Redesigning a nanobody against a KTSC domain-containing protein

The target is a KTSC domain-containing protein, or possibly one domain of it: MDRIRIKSNDLKSVGYDESMQTLEIEFHHGGVYQYFGVPKKIYDGLMKSVLSHGQYHTRYIKNRYRHEKSL

The starting nanobody, numbered sequentially along its chain: DVQLVESGGGLVQAGGSLRVSCAASGRTSDIFIMGWFRQAPGKEREFVAAIEDLGGETYYADSVKGRFTISRDSAKNTVYLQMNSLKPEDTAVYYCAAGDRFVEPEDFSEEYVDYWGQGTQVTVSS

A model of the two together, with the target as the first chain:
Amino acid sequence: MDRIRIKSNDLKSVGYDESMQTLEIEFHHGGVYQYFGVPKKIYDGLMKSVLSHGQYHTRYIKNRYRHEKSL
Amino acid sequence: DVQLVESGGGLVQAGGSLRVSCAASGRTSDIFIMGWFRQAPGKEREFVAAIEDLGGETYYADSVKGRFTISRDSAKNTVYLQMNSLKPEDTAVYYCAAGDRFVEPEDFSEEYVDYWGQGTQVTVSS
């Protein structure tokens, strides 16, 4: 999946596939994770939030969607 | 862009009820939060209530808790403010507000408002 680099302490790059509703996050500490069944509005919120990307991820993504580490 | 149009303001006696509406049009898919502010004559504009678009969480100013209810329709293009047990101190111009960035409702202040409506007058007579 294509990802864009973002300015974040915790997240290095983020990609989203709307047709598959799949969010992919690369972390600075290493590891790439895919999150499944993620609505586009959740992705848009990650990219347009006053919260830090790490705070948003923790509150609205990490424990709300099934995910897999894909390295 | 986004346009906000308020309606439903008017004159009501103390103890009465009124519902104001805000219809959003344009690029409404960019909206993450909507709410209401009000401005009484000679006072600064103050926060009343907000509802965010991800989970529908709400927040109310202490002065209106238990009396006012903010809600959104299924299309999420219109928000409502149901105002019950109205008091003369609720007299104000009520402004619809919207933000195109996600913010928690309790932190929604004028600095996070990207779009304003023109306002609708609510007058509560004693």

All structures here are computed, as is every verdict on whether a change helps, harms or preserves binding; nothing was measured.

What happens with asparagine in place of Ile31, a CDR1 residue whose backbone hydrogen-bonds to the target's Lys41? The mutant ranks worse than the starting design, our baseline, and cannot be placed reliably on the target. Asparagine offers the same backbone, so that bond alone does not explain the result.

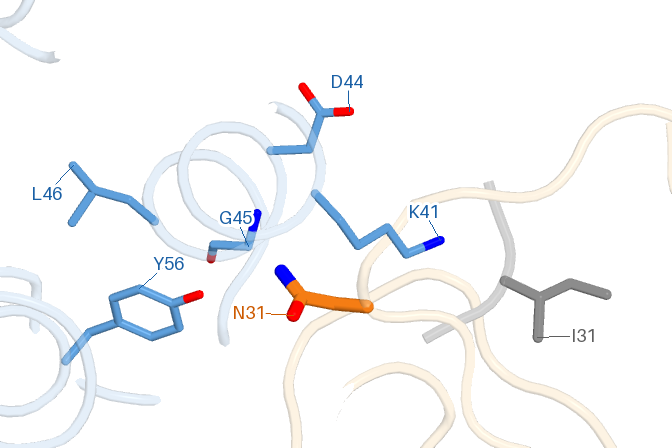
Asparagine (orange) in place of Ile31 (gray), overlaid on the baseline pose, with target residues including Lys41, Asp44 and Gly45 in blue. These views use one predicted model apiece and draw its polar contacts as dashes; the text goes by what most predictions agree on, which may be fewer bonds.

How about glutamine in place of Ile31, together with tyrosine in place of Leu54, which in CDR2 rests against the target's Lys41, Ile42 and Tyr56? This pair ranks lower, and its position is uncertain. Tyrosine may be too bulky there, but either swap could be responsible.

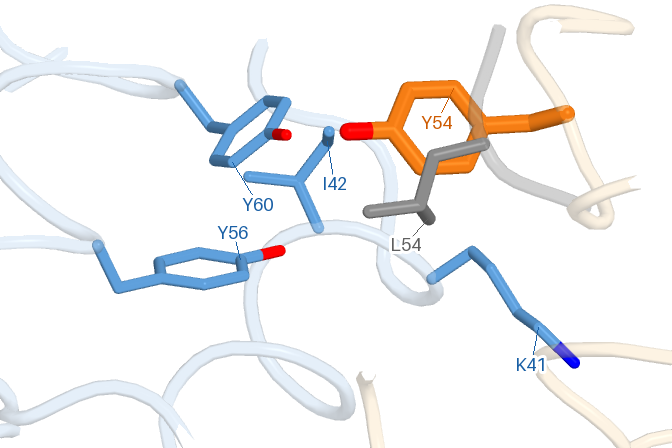
Tyrosine in place of Leu54, overlaid on the baseline pose, with target Lys41, Ile42, Tyr56 and Tyr60.

What about lysine in place of Arg101 and isoleucine in place of Glu104, both in CDR3? The arginine only grazes the target's Lys48 and Val50, while the glutamate forms a salt bridge with its Arg59 and a hydrogen bond with its Tyr60. The combination is predicted to be damaging. No dependable pose emerges, and isoleucine could make neither polar bond.

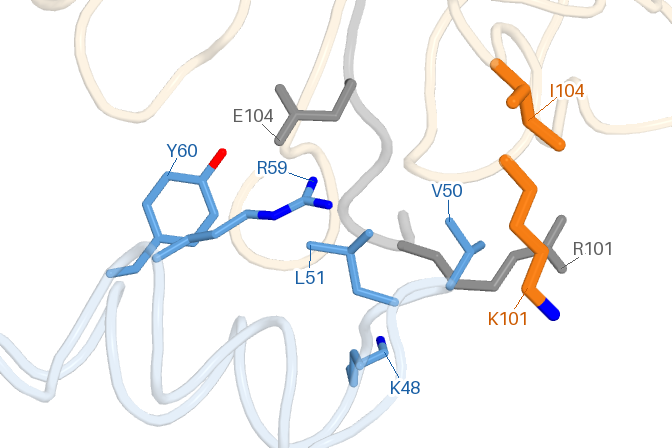
Isoleucine in place of Glu104 and lysine in place of Arg101, overlaid on the baseline pose, with target Lys48, Val50, Arg59 and Tyr60.

How does the binder fare with tyrosine in place of Phe32 and methionine in place of Leu54? Phe32, in CDR1, lies against the target's Lys41, Asp44 and Gly45, near the patch Leu54 covers. The mutant ranks worse, with no trustworthy placement. An added hydroxyl or a more flexible chain might disturb the fit.

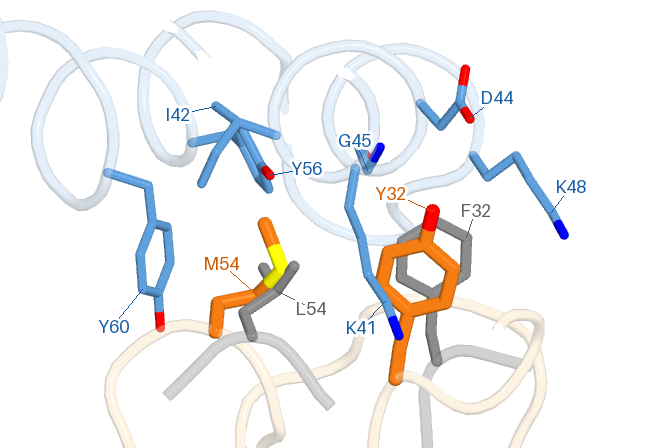
Tyrosine in place of Phe32 and methionine in place of Leu54, with target Lys41, Ile42, Asp44, Gly45 and Tyr56.

What does isoleucine in place of Glu104 do alone, removing the bonds to the target's Arg59 and Tyr60? It ranks lower, again without a convincing pose. In this baseline, those polar bonds probably help hold CDR3 in position.

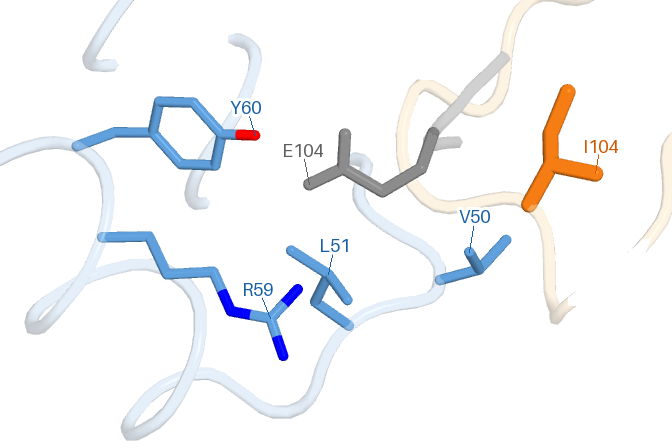
Isoleucine in place of Glu104, overlaid on the baseline pose, with target Leu51, Arg59 and Tyr60.

What follows from serine in place of Val103, a CDR3 residue touching the target's Val50? The swap is predicted to be damaging and leaves the pose in doubt. A small polar side chain is likely a poor partner for that nonpolar valine.

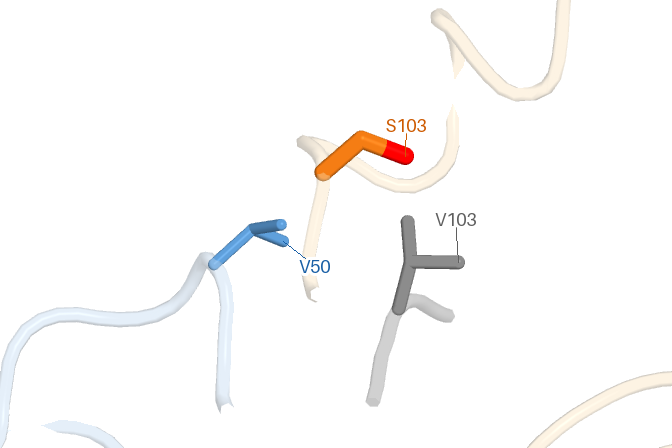
Serine in place of Val103, overlaid on the baseline pose, with target Val50.

Suppose we put tryptophan in place of Phe102 and valine in place of Glu104, the partner of the target's Arg59? Phe102, in CDR3, pairs its backbone with those of the target's Lys48 and Val50, and contacts its Ser49, Leu51, Tyr56 and Tyr60. The mutant ranks worse and has no reliable pose. Crowding by the larger ring and loss of the salt bridge are both plausible causes.

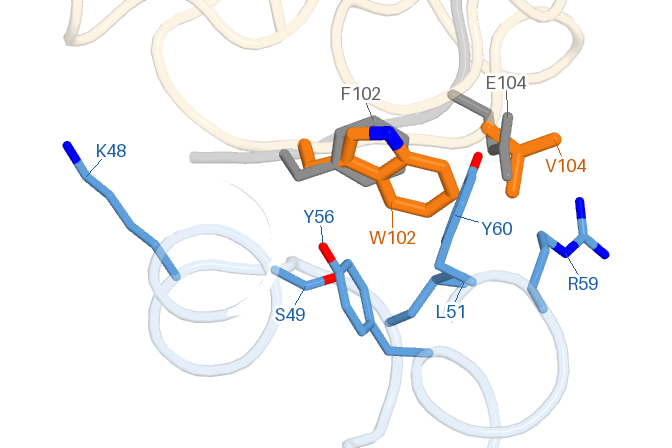
Tryptophan in place of Phe102 and valine in place of Glu104, with target Leu51, Tyr56, Arg59 and Tyr60.

What about arginine in place of Glu106, a CDR3 residue with no lasting target contact? This mutant ranks better and becomes the baseline. The new arginine sits near the target's Arg59, where like charges should repel, so the contacts do not explain the gain.

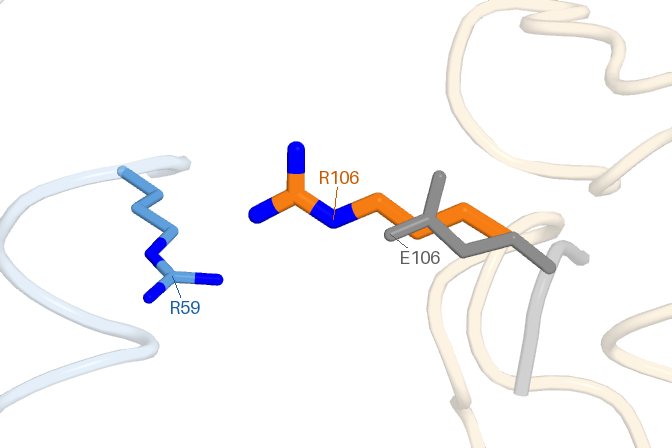
Arginine in place of Glu106, with target Arg59.

What happens with glutamate in place of Asp53 and methionine in place of Glu104? Asp53, in CDR2, makes a salt bridge with the target's Lys41, as Glu104 does with its Arg59. The pair ranks far lower, and no credible pose remains. Lengthening one acid and removing the other may upset both bridges.

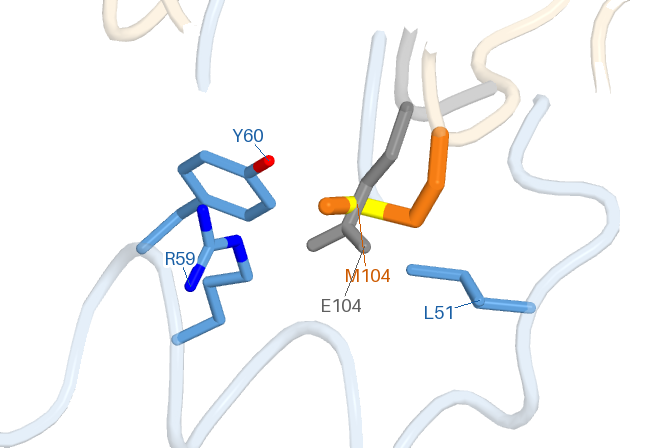
Methionine in place of Glu104, with target Leu51, Arg59 and Tyr60.

And serine in place of Asp53 with phenylalanine in place of Leu54, two neighbours that both meet the target's Lys41? This is predicted to be very damaging, and the placement is again unreliable. Serine cannot form the salt bridge and the ring may not fit, though their effects cannot be separated.

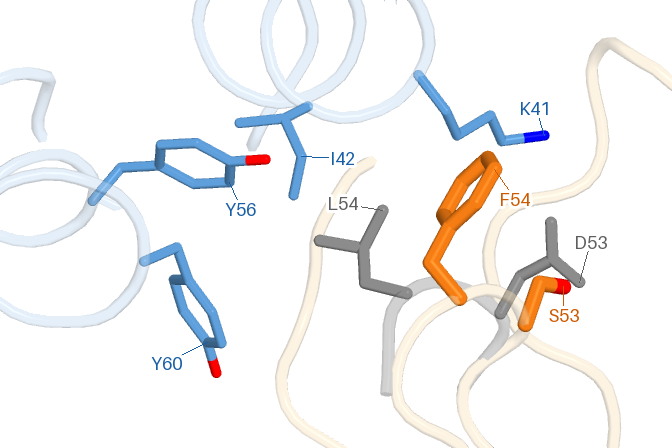
Phenylalanine in place of Leu54 and serine in place of Asp53, overlaid on the baseline pose, with target Lys41, Ile42 and Tyr56.

What does leucine in place of Phe102 do, where the ring touches the target's Ser49, Leu51, Tyr56 and Tyr60? The mutant ranks worse. Leucine keeps the backbone pairing but loses the Leu51 contact and a hydrogen bond to Ser49. The binder's Glu52 and Leu54 now reach the target's Tyr60, while its Glu104 and Asp100 lose hydrogen bonds to the target's Tyr60 and Lys48, respectively. The new contacts apparently do not compensate.

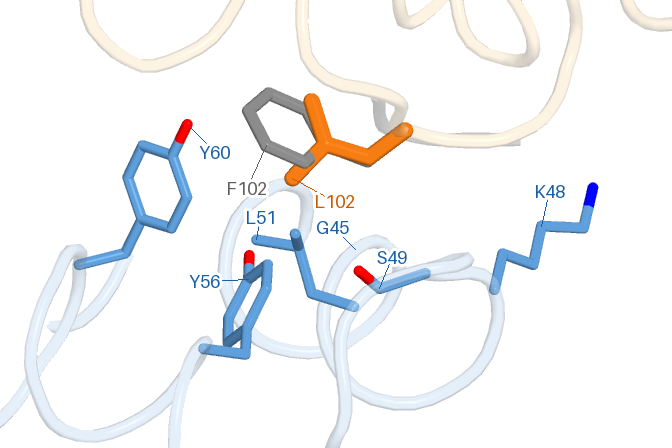
Leucine in place of Phe102, with target Ser49, Leu51, Tyr56 and Tyr60.

What if we use valine in place of Phe102, at that same site, plus leucine in place of Gly55, a CDR2 residue with no steady contact? The mutant ranks higher, and both swaps enter the baseline. Valine preserves the backbone pairing and touches the target's Gly45, Ser49, Tyr56 and Tyr60. The binder's Leu55 meets the target's Tyr60 and Arg64, and its Leu54 also reaches Tyr60. The hydrogen bonds lost in the previous mutant go here too, so the added nonpolar contact may make the difference, though neither swap can take the credit alone.

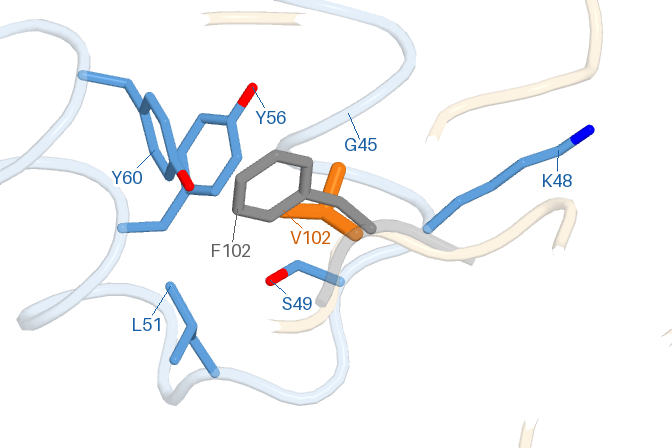
Valine in place of Phe102, with target Gly45, Ser49, Tyr56 and Tyr60.

How does isoleucine in place of Glu104 fare in this baseline? The glutamate now leans on the target's Leu51 and Arg59, keeping its salt bridge but no longer bonding to Tyr60. The swap is predicted to be advantageous and is carried forward. Isoleucine keeps both packing contacts without the charge. Why the reversal? Plausibly the glutamate had less left to contribute, and the intervening swaps steady the binder enough for nonpolar packing to pay off.

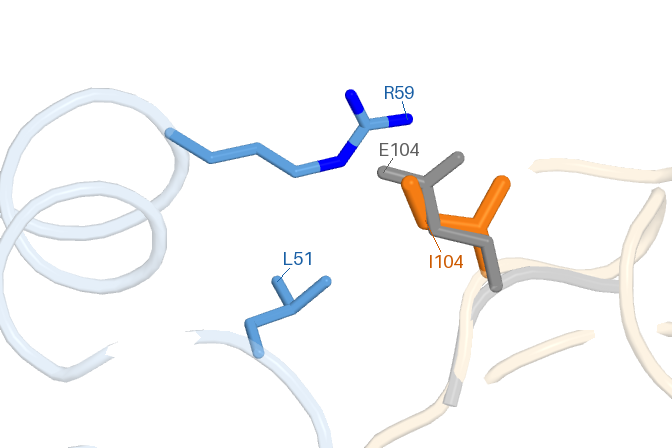
Isoleucine in place of Glu104, with target Leu51 and Arg59.

What about tyrosine in place of Arg101, now against the target's Val50, and threonine in place of Ile104, against its Leu51 and Arg59? This mutant ranks far worse. The tyrosine contacts the target's Lys48 instead, while threonine loses Leu51 and only brushes Arg59. Thinner cover over Val50 and Leu51 is a likely cause, with the blame unresolved between the swaps.

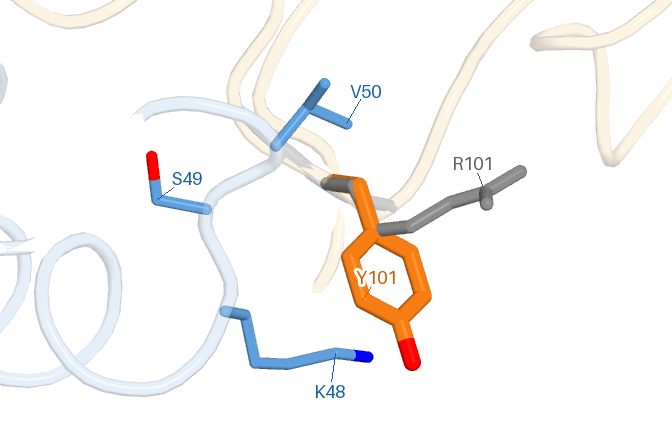
Tyrosine in place of Arg101, with target Lys48, Ser49 and Val50.

What comes of histidine in place of Tyr112, another CDR3 residue on the target's Val50? It ranks about the same, and the baseline stands. Histidine makes only glancing contact, while the binder's Arg101 picks up the target's Lys48. The tyrosine's contact may be minor, or its loss offset.

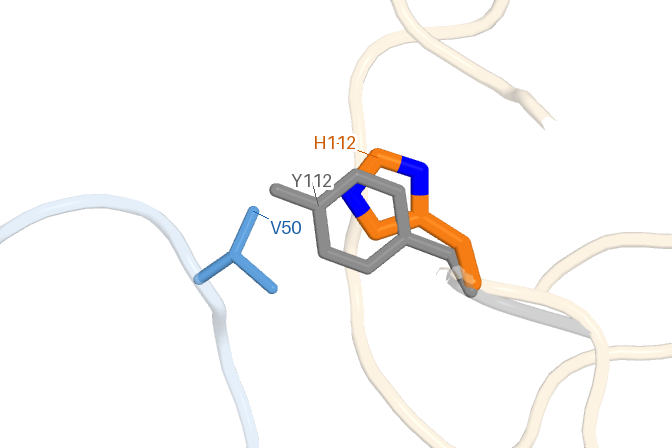
Histidine in place of Tyr112, with target Val50.

How about leucine in place of Met34 and aspartate in place of Glu57? Met34, in CDR1, has no steady target contact, whereas Glu57, in CDR2, forms a salt bridge with the target's Arg59. The pair is predicted to be tolerated, with no gain, and is not kept. Leucine likewise stays clear of the target and aspartate retains the bridge, which probably explains the tie.

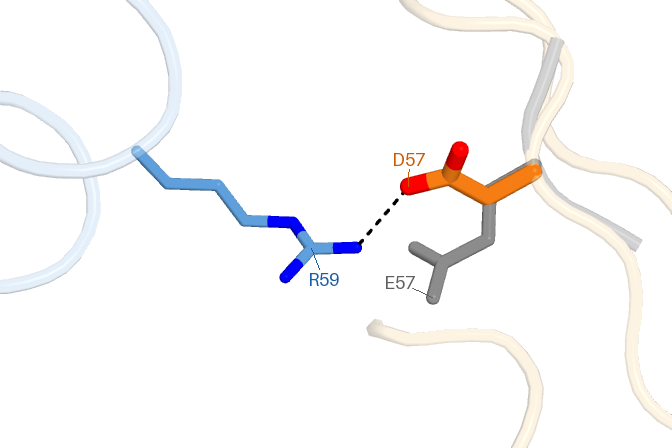
Aspartate in place of Glu57, with target Arg59.

The best design therefore carries leucine in place of Gly55, valine in place of Phe102, isoleucine in place of Glu104 and arginine in place of Glu106. It ranks far higher than the start, and its interface is predicted with confidence.

Its sequence is: DVQLVESGGGLVQAGGSLRVSCAASGRTSDIFIMGWFRQAPGKEREFVAAIEDLLGETYYADSVKGRFTISRDSAKNTVYLQMNSLKPEDTAVYYCAAGDRVVIPRDFSEEYVDYWGQGTQVTVSS

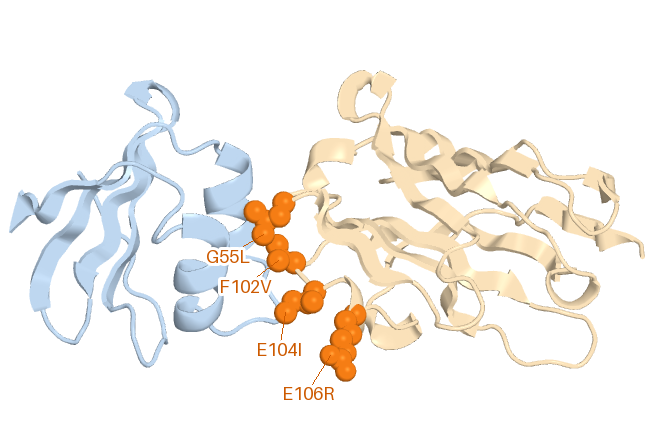
The final complex, with the target pale blue, the binder pale orange and side chains that differ from the start as orange spheres.

So what does this target want? The predictions favor a CDR3 whose backbone at position 102 pairs with the target's Lys48 and Val50, amid nonpolar packing. On the binder, that means Val103 against the target's Val50, Ile104 against its Leu51 and Arg59, and Val102 together with Leu54 and Leu55 around its Tyr56 and Tyr60. They also favor keeping the binder's Ile31, Phe32 and Asp53 around the target's Lys41, although the last two were changed only alongside other swaps. Acids at binder positions 57 and 100 meet the target's Arg59 and Lys48, and either acid seems to serve at 57. Arg106 is favored for reasons the contacts leave open.

The predictions argue against asparagine at binder position 31, serine at 103 and leucine alone at 102, and less directly against aromatic rings at 54 or threonine at 104. They favor trading the acid at 104 for isoleucine only once the surrounding interface has been reshaped.